The target is a DUF4926 domain-containing protein from Eikenella corrodens, or possibly one domain of it: MPYQLLAVVELIRDIPEHHLPAGARGVIVDIYGQDKYEVEFVGENGETLALLALNGQTDFKQPGKLGKAS

The starting binder is a 123-residue nanobody: QVQLVESGGGLVQAGGSLRLSCAASGRTFGLAAYAWFRQAPGKEREFVAAVVASGKTNYADSVKGRFTISRDNAKNTVFLQMNSLKPEDTAVYYCAALVVDLLPSSDGDTLYWGQGTQVTVSS

Predicted starting complex, target first:
């Protein structure tokens, strides 16, 4: 339920104004409290596609399959 | 795969400064963030600082105002400037890289770790 900095999250709805479909993965980059977070979505070349204030209850969830780097 | 190599650790007196470096190599597409963690003997690894692709930074409360994270994207390198060091900062410092595929097809690896560099702060 509460997300930490650098947690990977997955959209549960489209954000069409940023061309982000449900299922897109982003990273928690700031925590505002009361389920509000700043989430960054990064493209293949390392560019920031979007930096959005999102709600952890309505906008995203934990990814269904989160691997660990070794 | 991402390979991370830390450098810049050492012995320093309290009140002193050190600058850690971490060079990333390999396939770095999807690289969303760099971070520093540290682990003191007998303690769990703890978050120190992070810098994300946009340049936004975050710090543990215990280091705010003393430590500064930065990145040089042209060299795939992240730095940790550590000022006003205290004996409590003594730890092995680990560089980490977070790789996130925007639209993964199956699964994805998230964190890659360096080998660590020792920082020792004497009184």

Residues are numbered sequentially along each chain, without an antibody numbering scheme. The site lies mainly on the target's strands, where hydrophobic Leu6, Val8, Val27 and Val29 sit alongside charged Arg25, Asp30 and Glu40, with loops at the edges. The nanobody meets it chiefly through CDR2 and CDR3. All structures are computed, and every effect on binding is a prediction drawn from the modelled interface, not a measurement. Each mutant is compared with the baseline, the best design up to that point.

What happens on changing leucine 98 to methionine in CDR3? The mutation is predicted to impair binding. Leu98 rests against the target's Leu6, Val8 and Val27, whereas the methionine mutant cannot be placed on the target with confidence. Both side chains are hydrophobic, so the patch may depend on leucine's particular branched shape. The starting design remains the baseline.

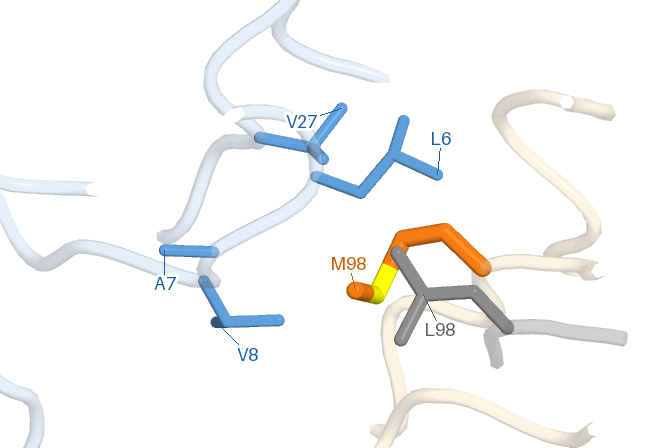
Leucine 98 to methionine near target Leu6, Val8 and Val27, with the old side chain gray, the new one orange and the target's residues blue. Throughout, dashed lines are the polar contacts of just the one model drawn; the text goes by what most predictions agree on, which may be fewer bonds.

How does alanine 53 to proline fare in CDR2? Affinity is expected to fall, and the mutation is dropped. Ala53 makes a backbone hydrogen bond to the target's Glu40 and packs against its Val42. Proline, which has no backbone NH to donate, only grazes Glu40, Gly46 and Thr48. The binder's Phe47 picks up target Leu5, but CDR3 loses contacts with target Arg25, Val27 and Phe41, suggesting that the disturbance spreads.

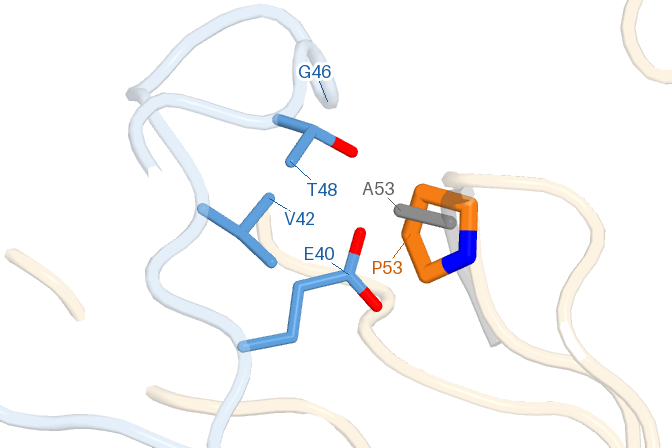
Alanine 53 to proline, with target Glu40, Val42, Gly46 and Thr48.

What about leucine 98 to tyrosine? This is expected to reduce affinity, so leucine stays. Its contacts with the target's Leu6, Val8 and Val27 give way to an uncertain binding arrangement. A broad ring with a polar tip probably suits this aliphatic patch less well.

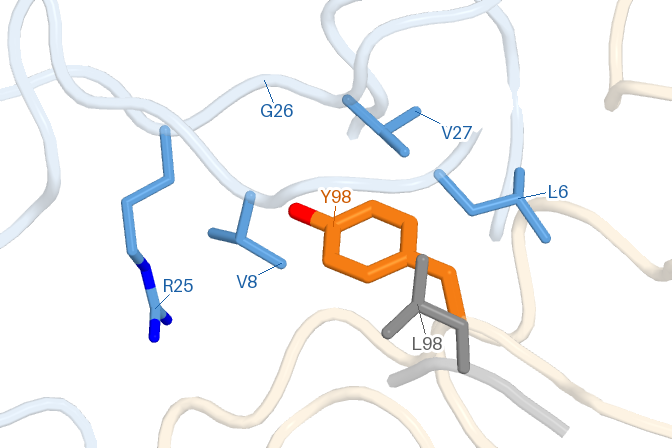
Leucine 98 to tyrosine, with target Leu6, Val8, Arg25 and Val27.

What does serine 54 to glycine do in CDR2? Binding is predicted to weaken, and the baseline stands. Glycine keeps the backbone hydrogen bonds to the target's Glu40 and Thr48 but cannot make serine's side-chain bond to Glu40. That loss, perhaps with added loop flexibility, is the likely cost.

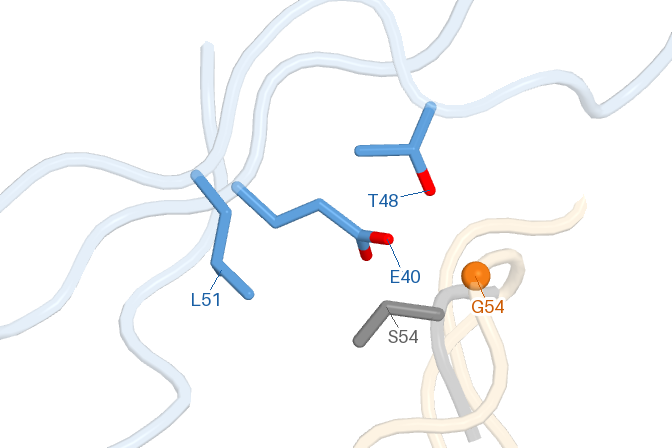
Serine 54 to glycine, with target Glu40, Thr48 and Leu51.

Does phenylalanine 29 to tyrosine, in CDR1, make a difference? Predicted affinity is essentially unchanged, and the mutation is not kept. Either ring only brushes the target's Glu44, so the added hydroxyl seems to find no useful partner.

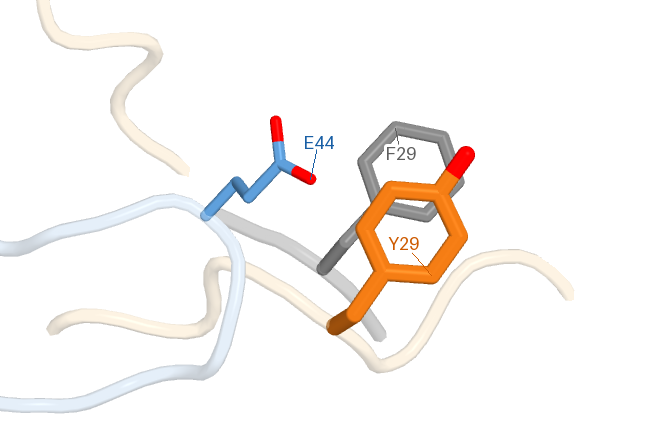
Phenylalanine 29 to tyrosine beside target Glu44.

What follows from aspartate 109 to threonine in CDR3? The change is predicted to impair binding and is set aside. Asp109 has no persistent contact with the target in this baseline, yet the mutant has no reliably modelled position on it. The contacts do not explain this, though the aspartate might support the loop's shape or supply a useful charge.

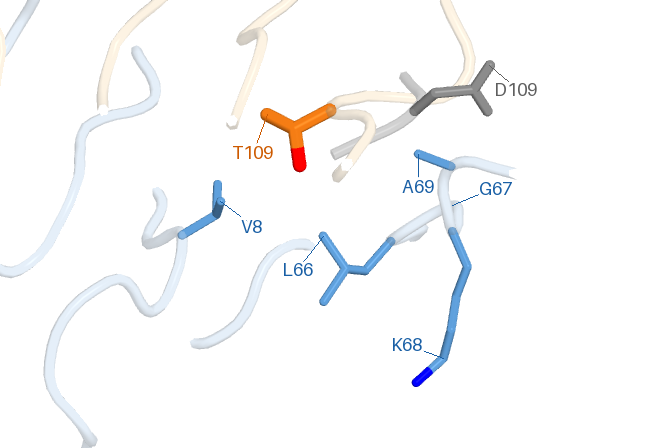
Aspartate 109 to threonine, laid onto the earlier design's pose, with target Val8, Leu66 and Lys68.

And serine 54 to asparagine? It is expected to enhance affinity greatly, and this mutant becomes the baseline. Asn54 gives up the backbone bond to the target's Thr48, but keeps both backbone and side-chain hydrogen bonds to Glu40 and now packs against that residue too. In CDR1, Gly30 gains a backbone-to-backbone bond with target Glu44. Taken with the glycine result, this suggests that Glu40 favors a hydrogen-bonding side chain here, and that the longer amide fits it more closely than a hydroxyl.

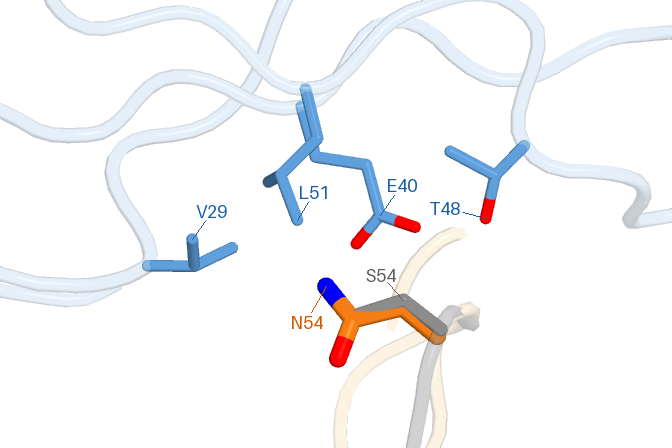
Serine 54 to asparagine, with target Val29, Glu40, Thr48 and Leu51.

What comes of threonine 110 to glutamate in CDR3? No real change in affinity is predicted, so threonine stays. Thr110 has no lasting contact with the target, while Glu110 forms a salt bridge with its Arg25. A new ion pair need not pay off, since its attraction may only offset the cost of shedding water and restraining flexible side chains.

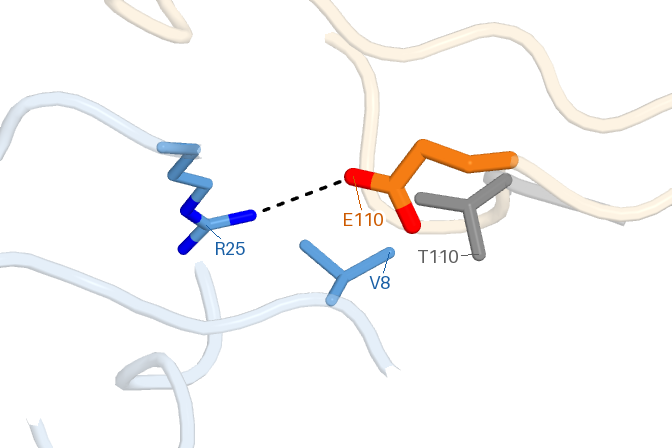
Threonine 110 to glutamate, with target Val8 and Arg25.

How does the design respond to aspartate 101 to threonine, also in CDR3? The mutation is predicted to improve binding and joins Asn54 in the baseline. Both residues make only glancing contact with the target's Arg25, so the contacts offer no explanation. Threonine may help shape the stretch between the binder's Val100 and Leu102, but that is conjecture.

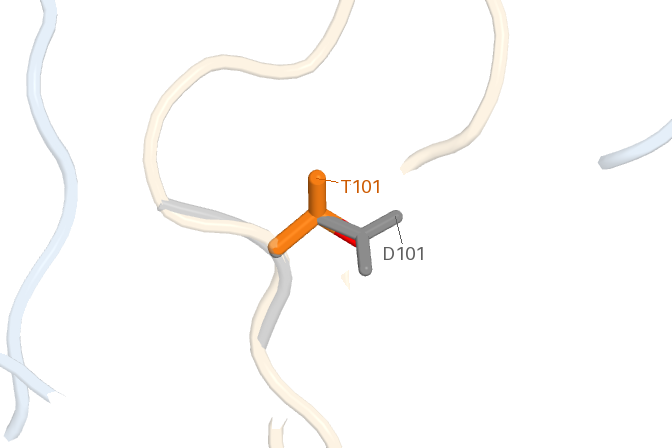
Aspartate 101 to threonine, with no target residue close enough to be drawn.

What is the effect of phenylalanine 29 to methionine? Binding is predicted to stay about the same, and the baseline is retained. The flexible chain skims the target's Glu44 just as the ring does, suggesting that this marginal contact does not require an aromatic residue.

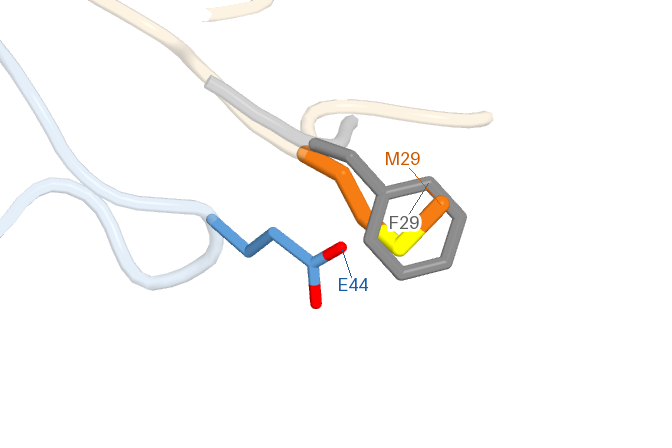
Phenylalanine 29 to methionine beside target Glu44.

And phenylalanine 29 to isoleucine? Expected affinity holds level, so this is not adopted. Ile29 packs against the target's Glu44, which phenylalanine scarcely reaches. Closer hydrophobic contact with a charged loop residue apparently adds little.

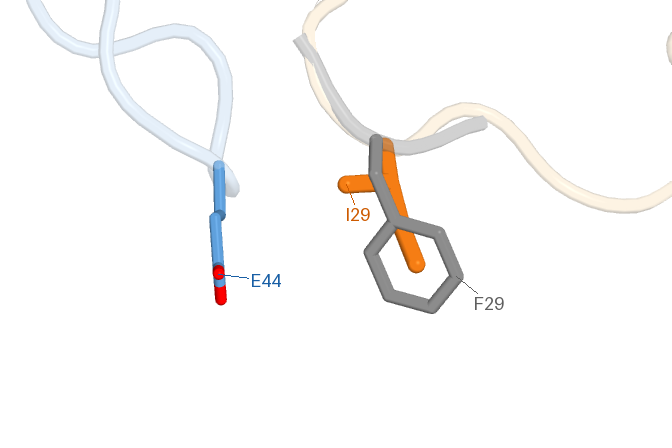
Phenylalanine 29 to isoleucine beside target Glu44.

What happens with alanine 53 to leucine? It is expected to reduce affinity sharply, and alanine is kept. Ala53 sits against the target's Val42, but with leucine no dependable complex emerges. Along with the proline result, this points to a tight spot that suits a small residue with an ordinary backbone.

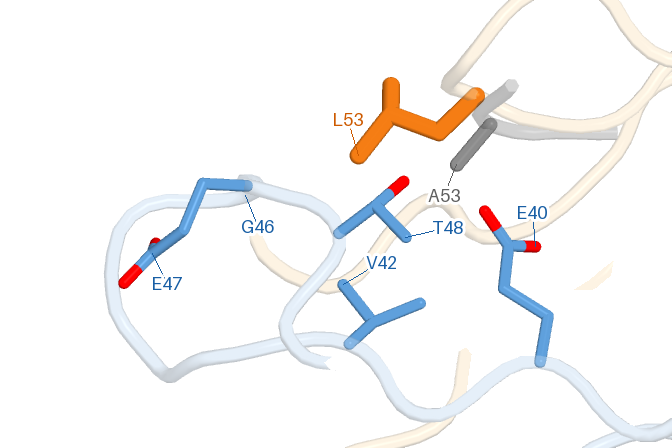
Alanine 53 to leucine, with target Glu40, Val42, Gly46 and Thr48.

How does alanine 50 to tryptophan play out in CDR2? Binding is predicted to improve, and Trp50 is carried forward with Asn54 and Thr101. Alanine touches only the target's Leu6, while tryptophan covers both Leu5 and Leu6. The binder's Asn58 loses its own contact with Leu5. In effect, a large, mostly nonpolar ring takes over from a polar side chain, probably burying these leucines more fully.

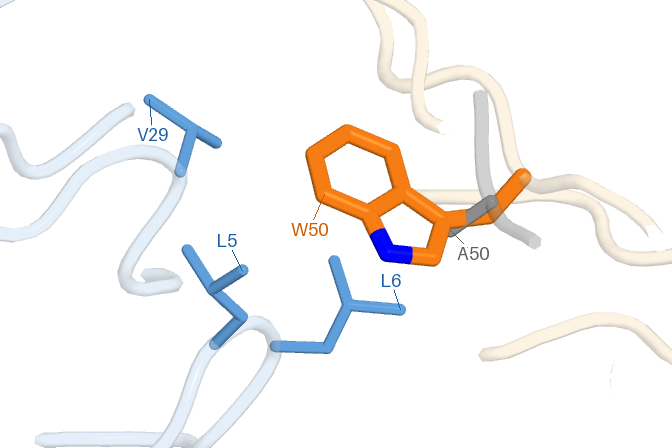
Alanine 50 to tryptophan, with target Leu5, Leu6 and Val29.

With Trp50 in place, what does phenylalanine 29 to methionine do? The prediction is for no appreciable change in binding, and phenylalanine remains. Met29 now lies against the target's Glu44, where the ring makes only slight contact. As with isoleucine, the extra packing seems to count for little.

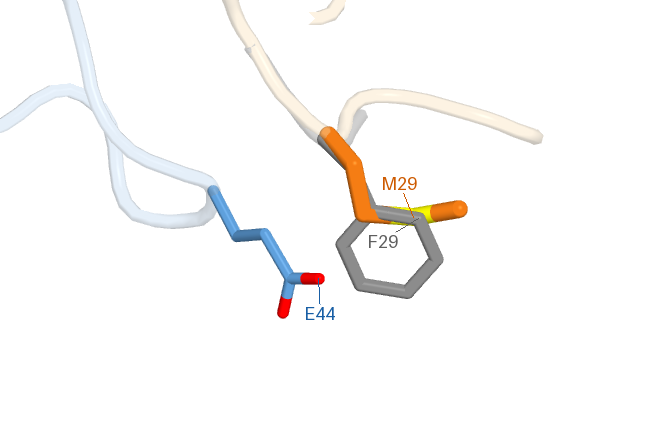
Phenylalanine 29 to methionine in the Trp50 design, beside target Glu44.

What results from leucine 98 to valine? A large drop in affinity is expected, so the baseline is unchanged. Leu98 here packs against the target's Val8 and Val27, while the shorter valine hardly reaches them or Leu6. The binder's Pro104 also loses target Leu66, although its Ala32 gains target Val42. With methionine and tyrosine also predicted to impair binding, this position appears to need both the reach and the shape of leucine.

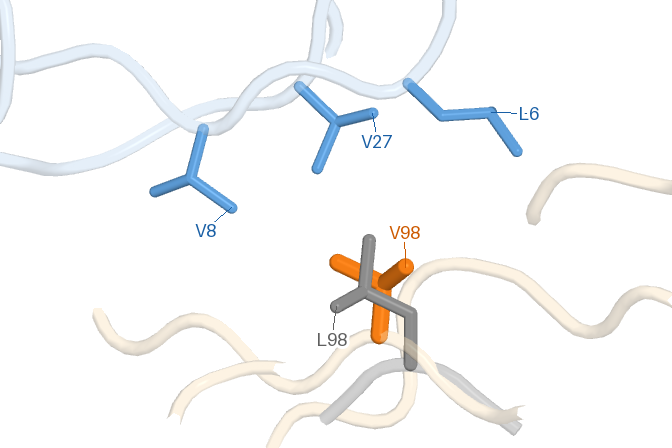
Leucine 98 to valine, with target Leu6, Val8 and Val27.

How about leucine 102 to methionine in CDR3? This is predicted to impair binding and is not taken up. The backbone-to-backbone bond with the target's Arg25 and the contact with its Ala24 survive, but methionine trades target Phe41 for Leu20 and Leu49. Next door, the binder's Leu103 loses its hold on target Pro21 and Ala24. Leucine may therefore both fit its own pocket and position its neighbor.

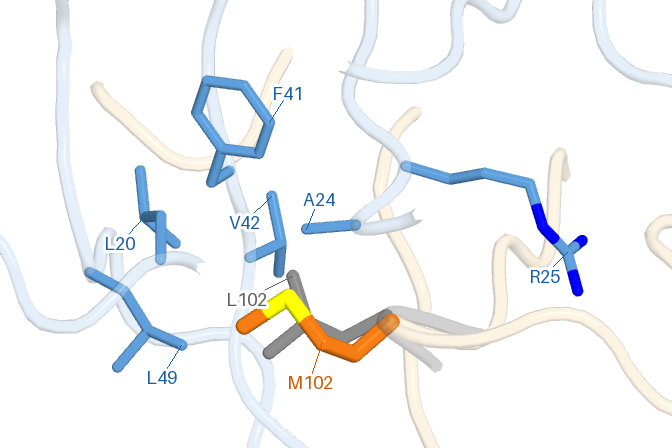
Leucine 102 to methionine, with target Leu20, Ala24, Arg25, Phe41 and Leu49.

What does phenylalanine 29 to tyrosine do on the present baseline? Here it is expected to reduce affinity, and phenylalanine is kept. Tyr29 presses against the target's Glu44 instead of brushing it. In CDR3, Pro104 gains target Gly23 but loses Arg25, and Leu102 loses target Ala24. Since isoleucine and methionine reach Glu44 without a predicted penalty, the CDR3 shift is the likelier cause. The same mutation was neutral in the starting design, so its effect appears to depend on the rest of the binder.

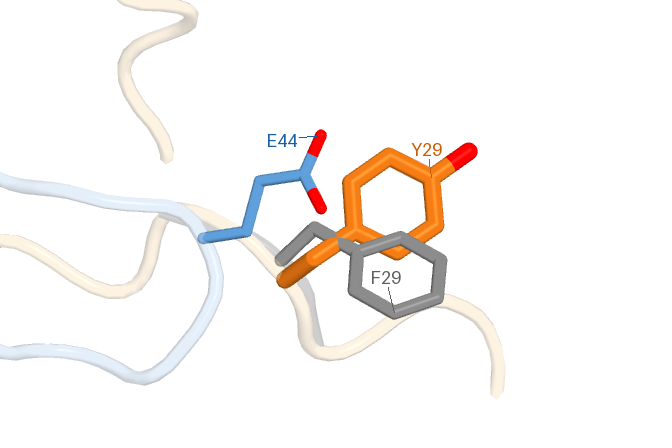
Phenylalanine 29 to tyrosine in the Trp50 design, beside target Glu44.

The best design overall combines serine 54 to asparagine, aspartate 101 to threonine and alanine 50 to tryptophan. It is predicted to bind far better than the starting nanobody, with a confidently modelled interface. Its sequence is: QVQLVESGGGLVQAGGSLRLSCAASGRTFGLAAYAWFRQAPGKEREFVAWVVANGKTNYADSVKGRFTISRDNAKNTVFLQMNSLKPEDTAVYYCAALVVTLLPSSDGDTLYWGQGTQVTVSS

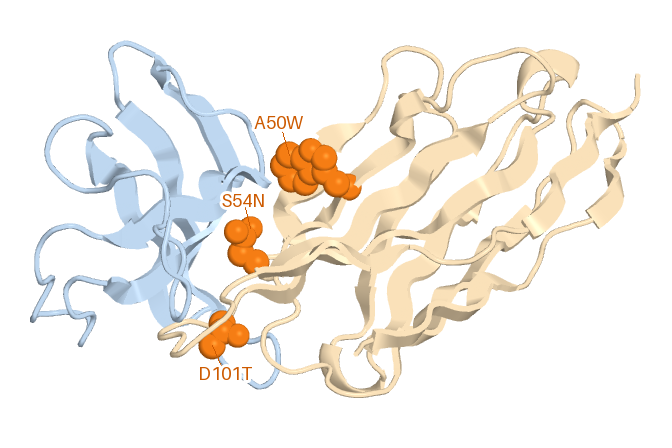
The final complex, with the target pale blue, the binder pale orange and the side chains that differ from the start as orange spheres.

So what does this target want from a binder? The predictions favor well-fitted hydrophobic side chains on its nonpolar surface: Trp50 over the target's Leu5 and Leu6, Leu98 and Val100 over its Val8 and Val27, and Leu102 against its Ala24 and Phe41. Beside these, the binder's Leu103 covers target Pro21, and its Pro104 meets target Arg25 and Leu66.

They also favor precisely placed polar partners. The target's Glu40 is best served by a small Ala53, bonding through its backbone, and the amide of Asn54. Backbone bonds join the binder's Leu102 to target Arg25 and its Gly30 to target Glu44, while the binder's Lys56 pairs with target Asp30. Asp109 is worth keeping, and in the final model it packs against target Val8 and forms a salt bridge with target Arg25. Threonine is preferred to aspartate at binder position 101, for reasons that remain unclear.

On the binder, the predictions argue against proline or bulk at 53, removing the side chain at 54, and even conservative replacements of the leucines at 98 and 102. Extra packing at 29 and an added salt bridge from 110 bring no predicted gain, so a new contact alone is not a reason to keep a mutation.